Researcher: The target is a type II toxin-antitoxin system RelE/ParE family toxin from unclassified Aureispira.
Target sequence: MAKVTVKYSTRALNDLEEIEEYYNQYPSSKQMGQIFQQVEGLKVQPLRGRPIPELKDDKNIRHVNAGNYRVIYHVIAEYLLMILRVFHVRRQLNPNDDLDFNN
Starting binder, our first reference: QVEELQAEANDLAEEAKEAAAETDVPEGESLYQQMNSVGLKYIVAFNKIPVGENPELARRVSDGFSELTKRLLDVLDLIEELQQ

The predicted pose of the binder on its target:
């Protein structure tokens, strides 16, 4: 049974490392687990997120929320998606500066 | 290797569950945080496997991450339940 392959951009990996380091100071936080759980759901339902409002014309750049974070991802193909960034929900996203579709 | 990562994940999950059962909340929380770090190791390992290459290894890494994620959330639920 083929599930959707989930890859992470270099910047998304760095985002996750920063988030993990932050929550080492808050040992009862569920944030990392919620992020992991949301990404697991995308393997089965890659279109469950919504197109990001910052790119109204692109239905393949989507997000899901995981607690206080947005998981921003690119549906590249039926079998493949790329996690582009993991941002705090209060951070303003600038698509031209914050998104890199080639890694 | 994947086998070592899976063993680390299983050991941490069992230790965290035992600490929570003994009401050692600080130790349970510390072990849960180590499970988060192992989760990142799974993500990095999977990311290094080029798409379409070594599909059995890719499946084992992906399945290991899925199992770790389930156990991580179960440990946190147990800690919360036992504190009440």
């Amino acid at each position: 049974m083929a599930k959707v392959t989930v890859k992470y951009s270099t910047r998304a990996l760095n985002d996750l490392e920063e988030i993990e380091e932050y929550y080492n100071q808050y040992p009862s936080s569920k944030q990392m687990g919620q992020i992991f759980q949301q990404v697991e759901g995308l393997k089965v339902q890659p279109l469950r997120g919504r197109p990001i409002p910052e790119l109204k014309d692109d239905k393949n750049i989507r997000h899901v929320n995981a607690g206080n974070y947005r998981v921003i991802y690119h549906v590249i193909a039926e079998y493949l998606l790329m996690i582009l960034r993991v941002f705090h929900v209060r951070r303003q996203l600038n698509p031209n500066d914050d998104l890199d579709f080639n890694n | 290797q994947v086998e070592e990562l899976q063993a680390e994940a299983n050991d941490l999950a069992e230790e965290a569950k035992e600490a929570a059962a003994e009401t050692d909340v600080p130790e349970g929380e510390s072990l849960y945080q180590q499970m988060n770090s192992v989760g990142l190791k799974y993500i990095v390992a999977f990311n290094k496997i080029p798409v379409g290459e070594n599909p059995e290894l890719a499946r084992r890494v992906s399945d290991g991450f899925s199992e770790l994620t389930k156990r991580l959330l179960d440990v946190l639920d147990l800690i919360e339940e036992l504190q009440q």
Every structure and binding effect we discuss is computed by a model, not measured in an experiment. First candidate: would Gln33Glu, in the binder's helix 2, be a gain or a loss for binding to the target?

Modeller: A loss, by prediction. In the reference, binder Gln33 hydrogen-bonds through its side chain to the backbone of target Tyr23 and Asn24, and packs against Asn24 and Pro27. Glu33 keeps only the Pro27 contact. The two side chains are nearly the same size, so the likely problem is the negative charge, which seems to suit this stretch of backbone less well than a neutral amide. The reference stays as it is.

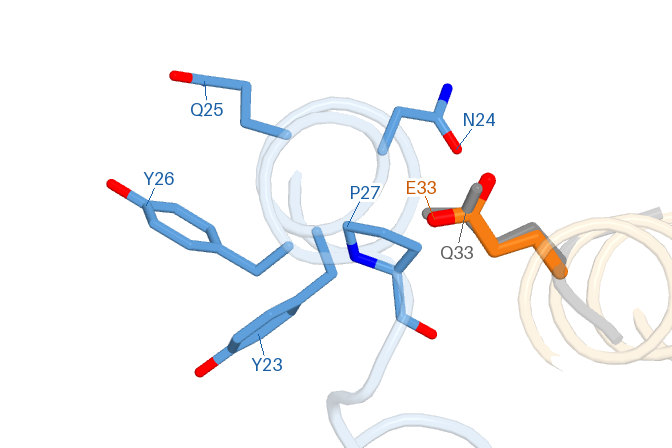
Gln33Glu in close-up, with the old side chain in gray, the new one in orange and target residues Tyr23, Asn24, Gln25, Tyr26 and Pro27 in blue. Here and below, any dashes link polar atoms that lie close in one sampled model; the discussion ignores those that don't recur across predictions.

Researcher: Further along helix 2, is the Asn47Tyr variant a weaker or stronger partner for the target?

Modeller: Much weaker, it appears from the model. Asn47 holds the target twice: its side chain hydrogen-bonds to the backbone of Tyr8, and its own backbone bonds to Lys7. Tyr47 loses both, finding Thr10 and Leu13 instead. The backbone bonds from binder Phe46 and Ile49 to Lys7 vanish too. Tyrosine is far bulkier than asparagine, so it probably cannot fit here without disturbing its neighbours. The reference is unchanged.

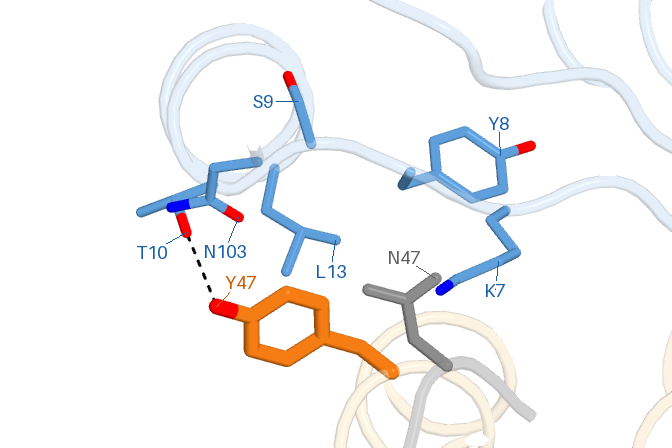
Asn47Tyr in close-up, with target residues Lys7, Tyr8, Ser9, Thr10, Leu13 and Asn103.

Researcher: Now helix 3. Tell me whether Glu80Asp leaves the binder binding the target better or worse than the running best.

Modeller: Neither; predicted binding looks about equal. Glu80 forms a salt bridge with target Lys30, and Asp80 forms it as well. The swap shortens the side chain but keeps the negative charge, which is probably what matters opposite a lysine. With no improvement, Glu80 stays in the reference.

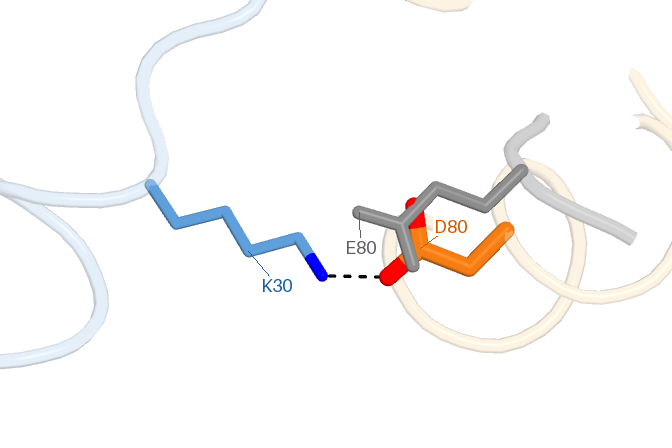
Glu80Asp in close-up, with target residue Lys30.

Researcher: Back in helix 2, predict the consequence of Glu29Ile for target engagement.

Modeller: Probably no change in engagement. Glu29 packs on target Pro27 and Ser28; Ile29 still packs on Pro27 but lets go of Ser28. A greasy side chain should be at home against proline, yet any benefit may be offset by the lost contact. The reference keeps Glu29.

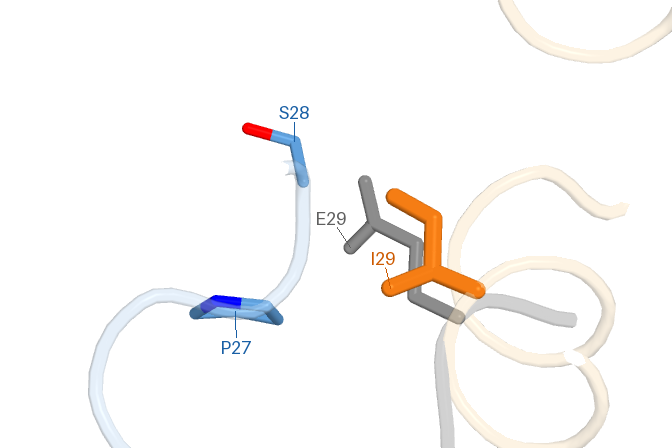
Glu29Ile in close-up, with target residues Pro27 and Ser28.

Researcher: The next candidate treats the same position differently and adds a helix 3 swap. State whether Glu29Gln + Thr69Val is favourable or unfavourable for binding.

Modeller: Favourable, in the model's view. Gln29 keeps the Pro27 contact without the charge, though it loses Ser28. Val69 packs on target Phe36 and Glu40, just as Thr69 does. Nearby, binder Asn36 picks up Phe36 while Gln33 loses its packing on Pro27. Valine is less polar than threonine, which may suit the Phe36 ring, but the swaps come together and neither can be given the credit. Both are carried forward: the reference now has Gln29 and Val69.

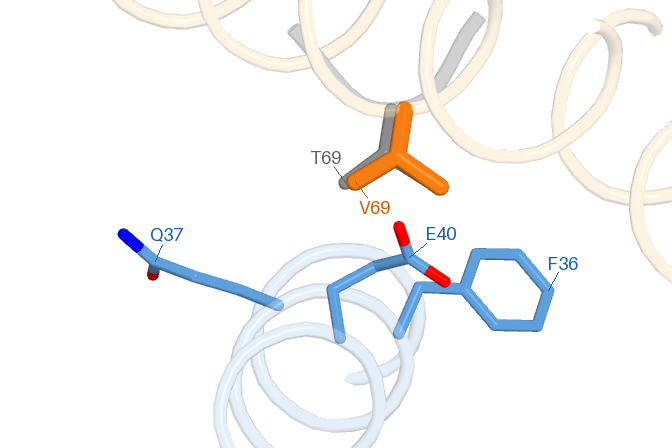
Thr69Val in close-up, with target residues Phe36, Gln37 and Glu40.

Researcher: From that new reference, what would you expect if Gln29Ser + Ser66Tyr, one swap in helix 2 and one in helix 3, were applied to the binder and then tested against the target?

Modeller: Expect much weaker binding, likely. Ser29 only grazes Pro27 and Ser28. Ser66 hydrogen-bonds to target Glu40, whereas Tyr66 makes just slight contact with it. Elsewhere, Asn36 and Leu72 both lose Phe36, and Phe46 loses its packing on Lys7. A new salt bridge from binder Asp77 to Lys30 evidently doesn't compensate. One side chain becomes too short to reach much and the other much larger, but the pair doesn't show which does more harm. Neither is kept.

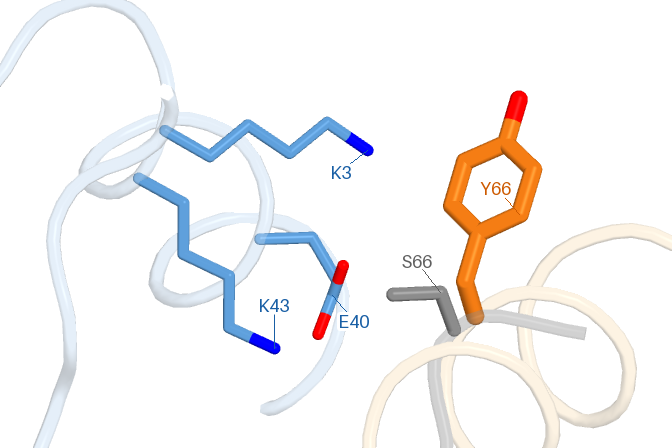
Ser66Tyr in close-up, with target residues Lys3, Glu40 and Lys43.

Researcher: Staying in helix 3, would Asp63Tyr + Leu76Phe be a gain or a loss for binding to the target?

Modeller: A loss, the model predicts. Position 63 has no lasting target contact before or after. Leu76 packs on target Lys30, and Phe76 does not. Asn36 also lets go of Phe36, while Asp77 gains a salt bridge with Lys30. The larger, stiffer ring may fit less well beside that lysine than leucine does, though the pair leaves the blame unassigned. The reference holds.

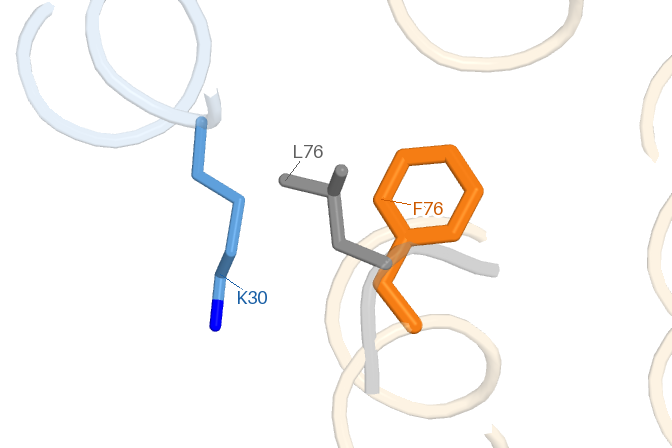
Leu76Phe in close-up, with target residue Lys30.

Researcher: Is the Leu73Tyr variant, also in helix 3, a weaker or stronger partner for the target?

Modeller: Weaker, it appears from the prediction, even though its contacts look richer. Leu73 packs on target Gly33 and Gln37. Tyr73 keeps both and adds side-chain hydrogen bonds to the backbone of Gly33 and Gln34. The contacts therefore don't explain the loss; they only warn that extra hydrogen bonds needn't mean better predicted binding. Leu73 stays.

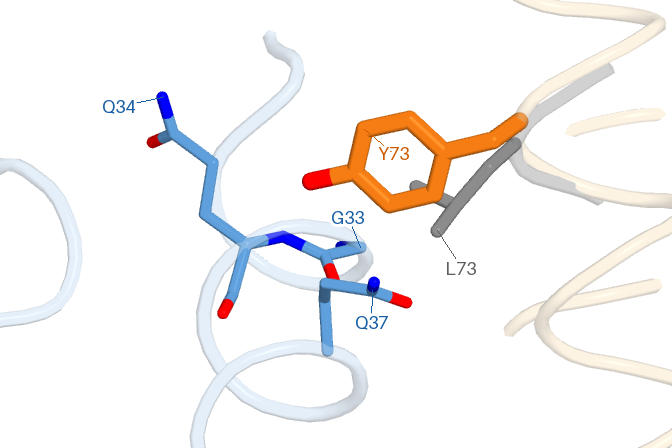
Leu73Tyr in close-up, with target residues Gly33, Gln34 and Gln37.

Researcher: Tell me whether Gln29Tyr + Leu40Phe, both in helix 2, leaves the binder binding the target better or worse than the running best.

Modeller: Neither; the model puts binding about equal. Tyr29 packs on Pro27 and regains Ser28. Leu40 sits against Leu16, Glu17, Glu20, Met32 and Phe36 of the target; Phe40 keeps Leu16 and Glu17, adds Leu13 and gives up the other three. Gln33 also trades its bond to the Asn24 backbone for bonds to the backbone of Pro27 and Ser29. These gains and losses may simply balance. The reference is unchanged.

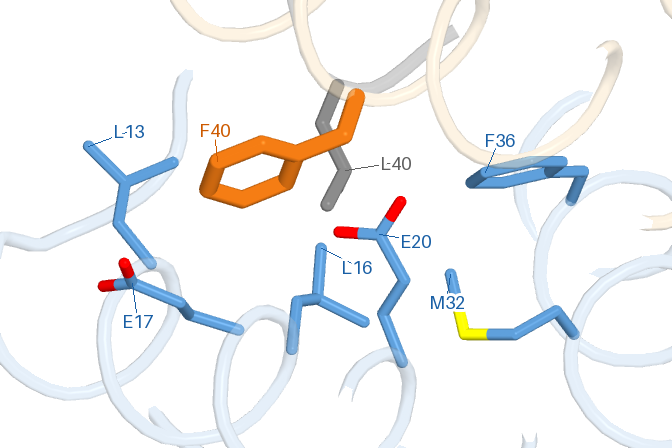
Leu40Phe in close-up, with target residues Leu13, Leu16, Glu17, Glu20, Met32 and Phe36.

Researcher: Predict the consequence of Ile49Ala + Val69Leu for target engagement; the first is in the loop after helix 2, the second in helix 3.

Modeller: Probably weaker engagement. Yet Ala49 keeps the backbone hydrogen bond to target Lys7, and Leu69 keeps Phe36 and Glu40. Binder Ser62 loses Lys43 and Leu73 loses Gly33, but the previous candidate lost those same contacts without a predicted penalty. The contacts don't account for this result, and the two swaps can't be separated. Ile49 and Val69 remain.

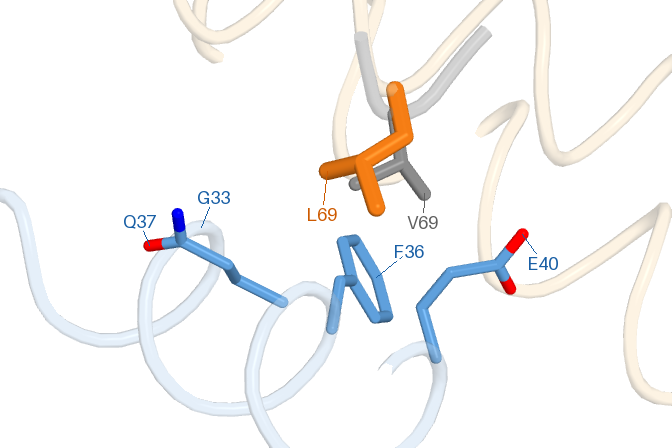
Val69Leu in close-up, with target residues Gly33, Phe36, Gln37 and Glu40.

Researcher: State whether Asn36Met + Phe46Tyr, again in helix 2, is favourable or unfavourable for binding.

Modeller: Strongly unfavourable, by prediction. Asn36 packs on target Met32 and Phe36; Met36 keeps only Met32. Phe46 packs on Thr5 and Lys7; Tyr46 keeps Thr5 and the backbone bond to Lys7 but loses the packing on Lys7. Leu40 also comes away from Met32. The added hydroxyl may make position 46 less comfortable, but the damage can't be divided between the swaps. The reference stands.

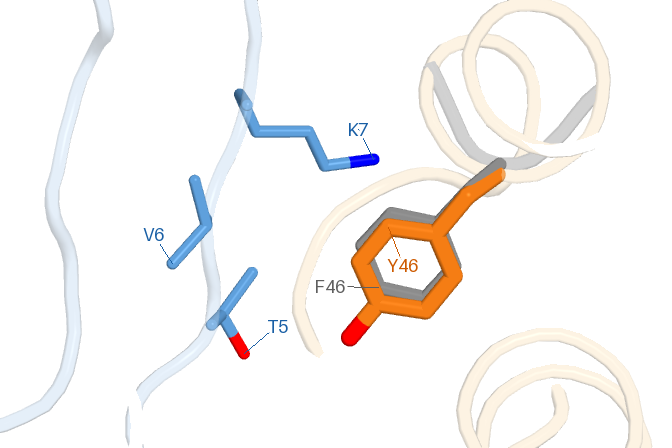
Phe46Tyr in close-up, with target residues Thr5, Val6 and Lys7.

Researcher: Take position 36 alone, then. What would you expect if Asn36Tyr were applied to the binder and then tested against the target?

Modeller: Expect much weaker binding, likely. Tyr36 itself keeps Met32 and Phe36 and adds Glu20. Its neighbours pay: Ser37 loses its backbone hydrogen bond to Glu20, Leu40 loses Met32, and Leu72 loses Phe36. The bulky ring probably crowds them. Asn36 is retained.

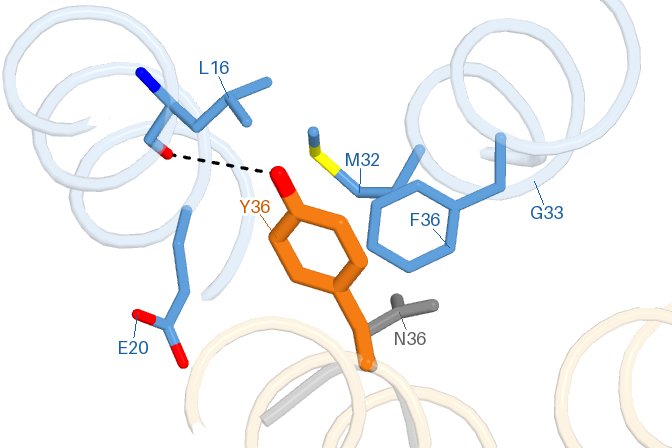
Asn36Tyr in close-up, with target residues Leu16, Glu20, Met32, Gly33 and Phe36.

Researcher: Would Ile49Thr, back in the loop, be a gain or a loss for binding to the target?

Modeller: Neither one, according to the model. Residue 49 meets target Lys7 through its backbone, and that hydrogen bond survives the swap. The side chain probably matters little as long as the backbone stays in place. Ile43 gains Leu13, with no visible benefit. Ile49 stays.

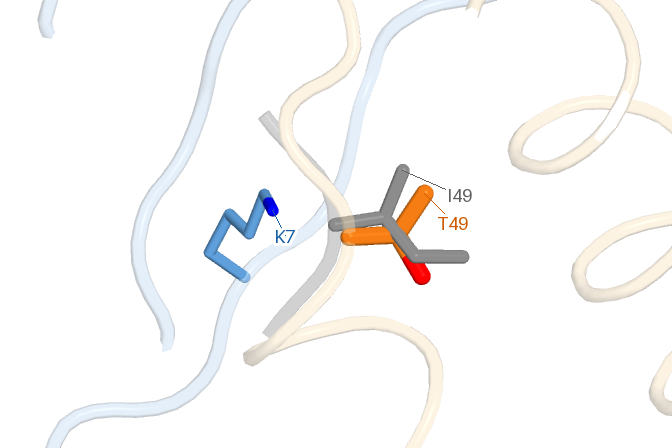
Ile49Thr in close-up, with target residue Lys7.

Researcher: Is the Leu40Val + Phe46Val variant, with both swaps in helix 2, a weaker or stronger partner for the target?

Modeller: Apparently neither, in the prediction, despite clear local losses. Val40 gives up Leu16 and Met32 but keeps Glu17, Glu20 and Phe36. Val46 only brushes Lys7, losing Thr5 and the backbone bond. Meanwhile Ile43 gains Leu16, Asn47 gains Leu13 and Gln33 gains Pro27. Those new contacts may make up for the smaller side chains. Neither swap is adopted.

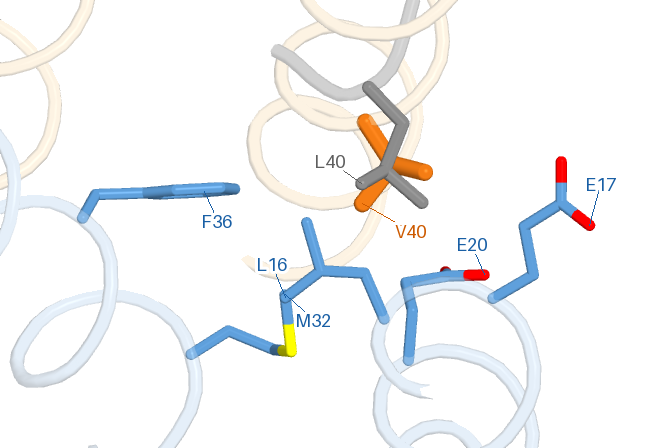
Leu40Val in close-up, with target residues Leu16, Glu17, Glu20, Met32 and Phe36.

Researcher: Tell me whether Asn36Ile + Val51Pro, in helix 2 and the following loop, leaves the binder binding the target better or worse than the running best.

Modeller: Worse, the model suggests. Ile36 still packs on Met32 and Phe36, but Ser37 loses its backbone bond to Glu20 and Leu72 loses Phe36, as they do with Tyr36. Val51 lightly touches Thr5 and Lys7; Pro51 has no lasting contact. Isoleucine's loss of polarity may count against it, but proline could also contribute. The reference is untouched.

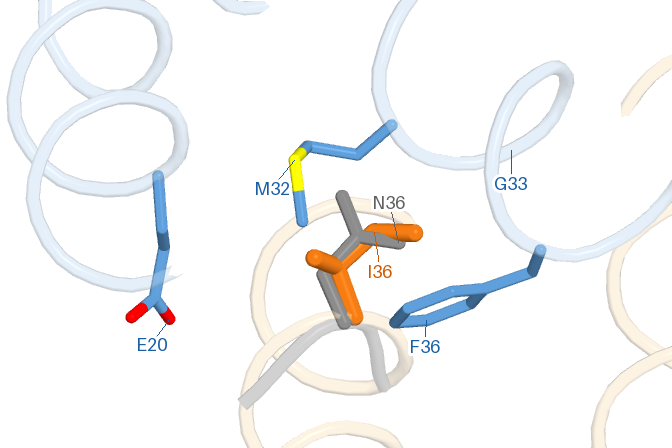
Asn36Ile in close-up, with target residues Glu20, Met32, Gly33 and Phe36.

Researcher: Predict the consequence of Glu27Lys, near the start of helix 2, for target engagement.

Modeller: Probably stronger engagement. Neither Glu27 nor Lys27 has a lasting target contact, so the contacts don't explain the gain. The swap reverses a charge, and a longer-range electrostatic effect is possible but unconfirmed. Lys27 joins the reference.

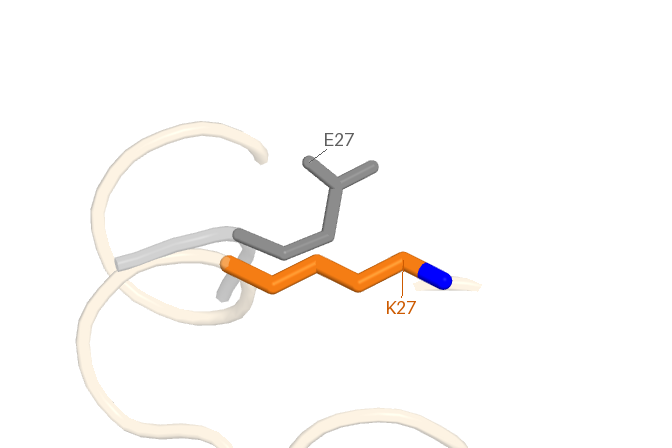
Glu27Lys in close-up, with no target residue close enough to be drawn.

Researcher: Where does that leave the best design?

Modeller: With Glu27Lys, Glu29Gln and Thr69Val together, predicted to bind far better than the starting binder.
Final binder sequence: QVEELQAEANDLAEEAKEAAAETDVPKGQSLYQQMNSVGLKYIVAFNKIPVGENPELARRVSDGFSELVKRLLDVLDLIEELQQ

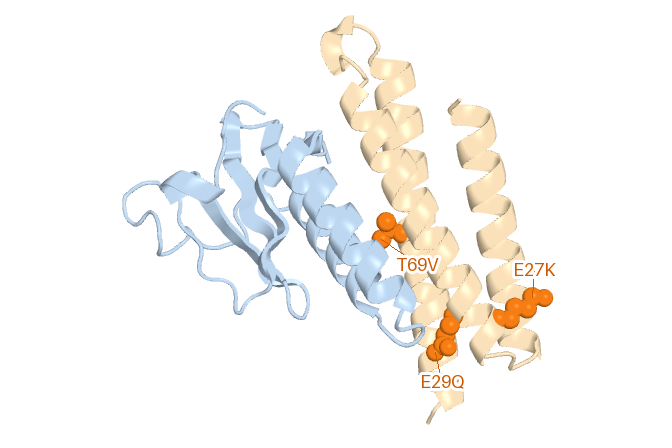
The whole final complex, with the target in pale blue, the binder in pale orange and the side chains that differ from the start as orange spheres.

Researcher: So what does this target want from a binder?

Modeller: The predictions favor a greasy centre with precise polar contacts around it. Binder Ile43, Phe65, Val69 and Leu72 gather around target Phe36, though 43, 65 and 72 are never varied. Leu40 belongs there too, but Phe or Val is tolerated in paired swaps. Leu73 is preferred to Tyr.

At position 36, keep the small, polar Asn: Tyr alone is much worse, and Met and Ile both appear in losing pairs. Keep neutral Gln33 for the backbone of Tyr23 and Asn24, and compact Asn47 for Lys7 and Tyr8. Opposite Lys30, position 80 wants an acid, and either length serves.

Some positions are more forgiving. Position 29 accepts several side chains, though Ser appears in a poor pair. Position 49 works through its backbone and takes Thr; Ala is unresolved. Phe46 is uncertain, since Tyr and Val appear in pairs with very different outcomes. Ser66 and Leu76 look sensible to keep, but their replacements are never tested alone.

Above all, avoid bulk at 36 and 47 and a negative charge at 33, and don't judge a swap by its own new contacts alone. Lys27 is a reminder that a predicted gain can come from a residue that doesn't touch the target at all.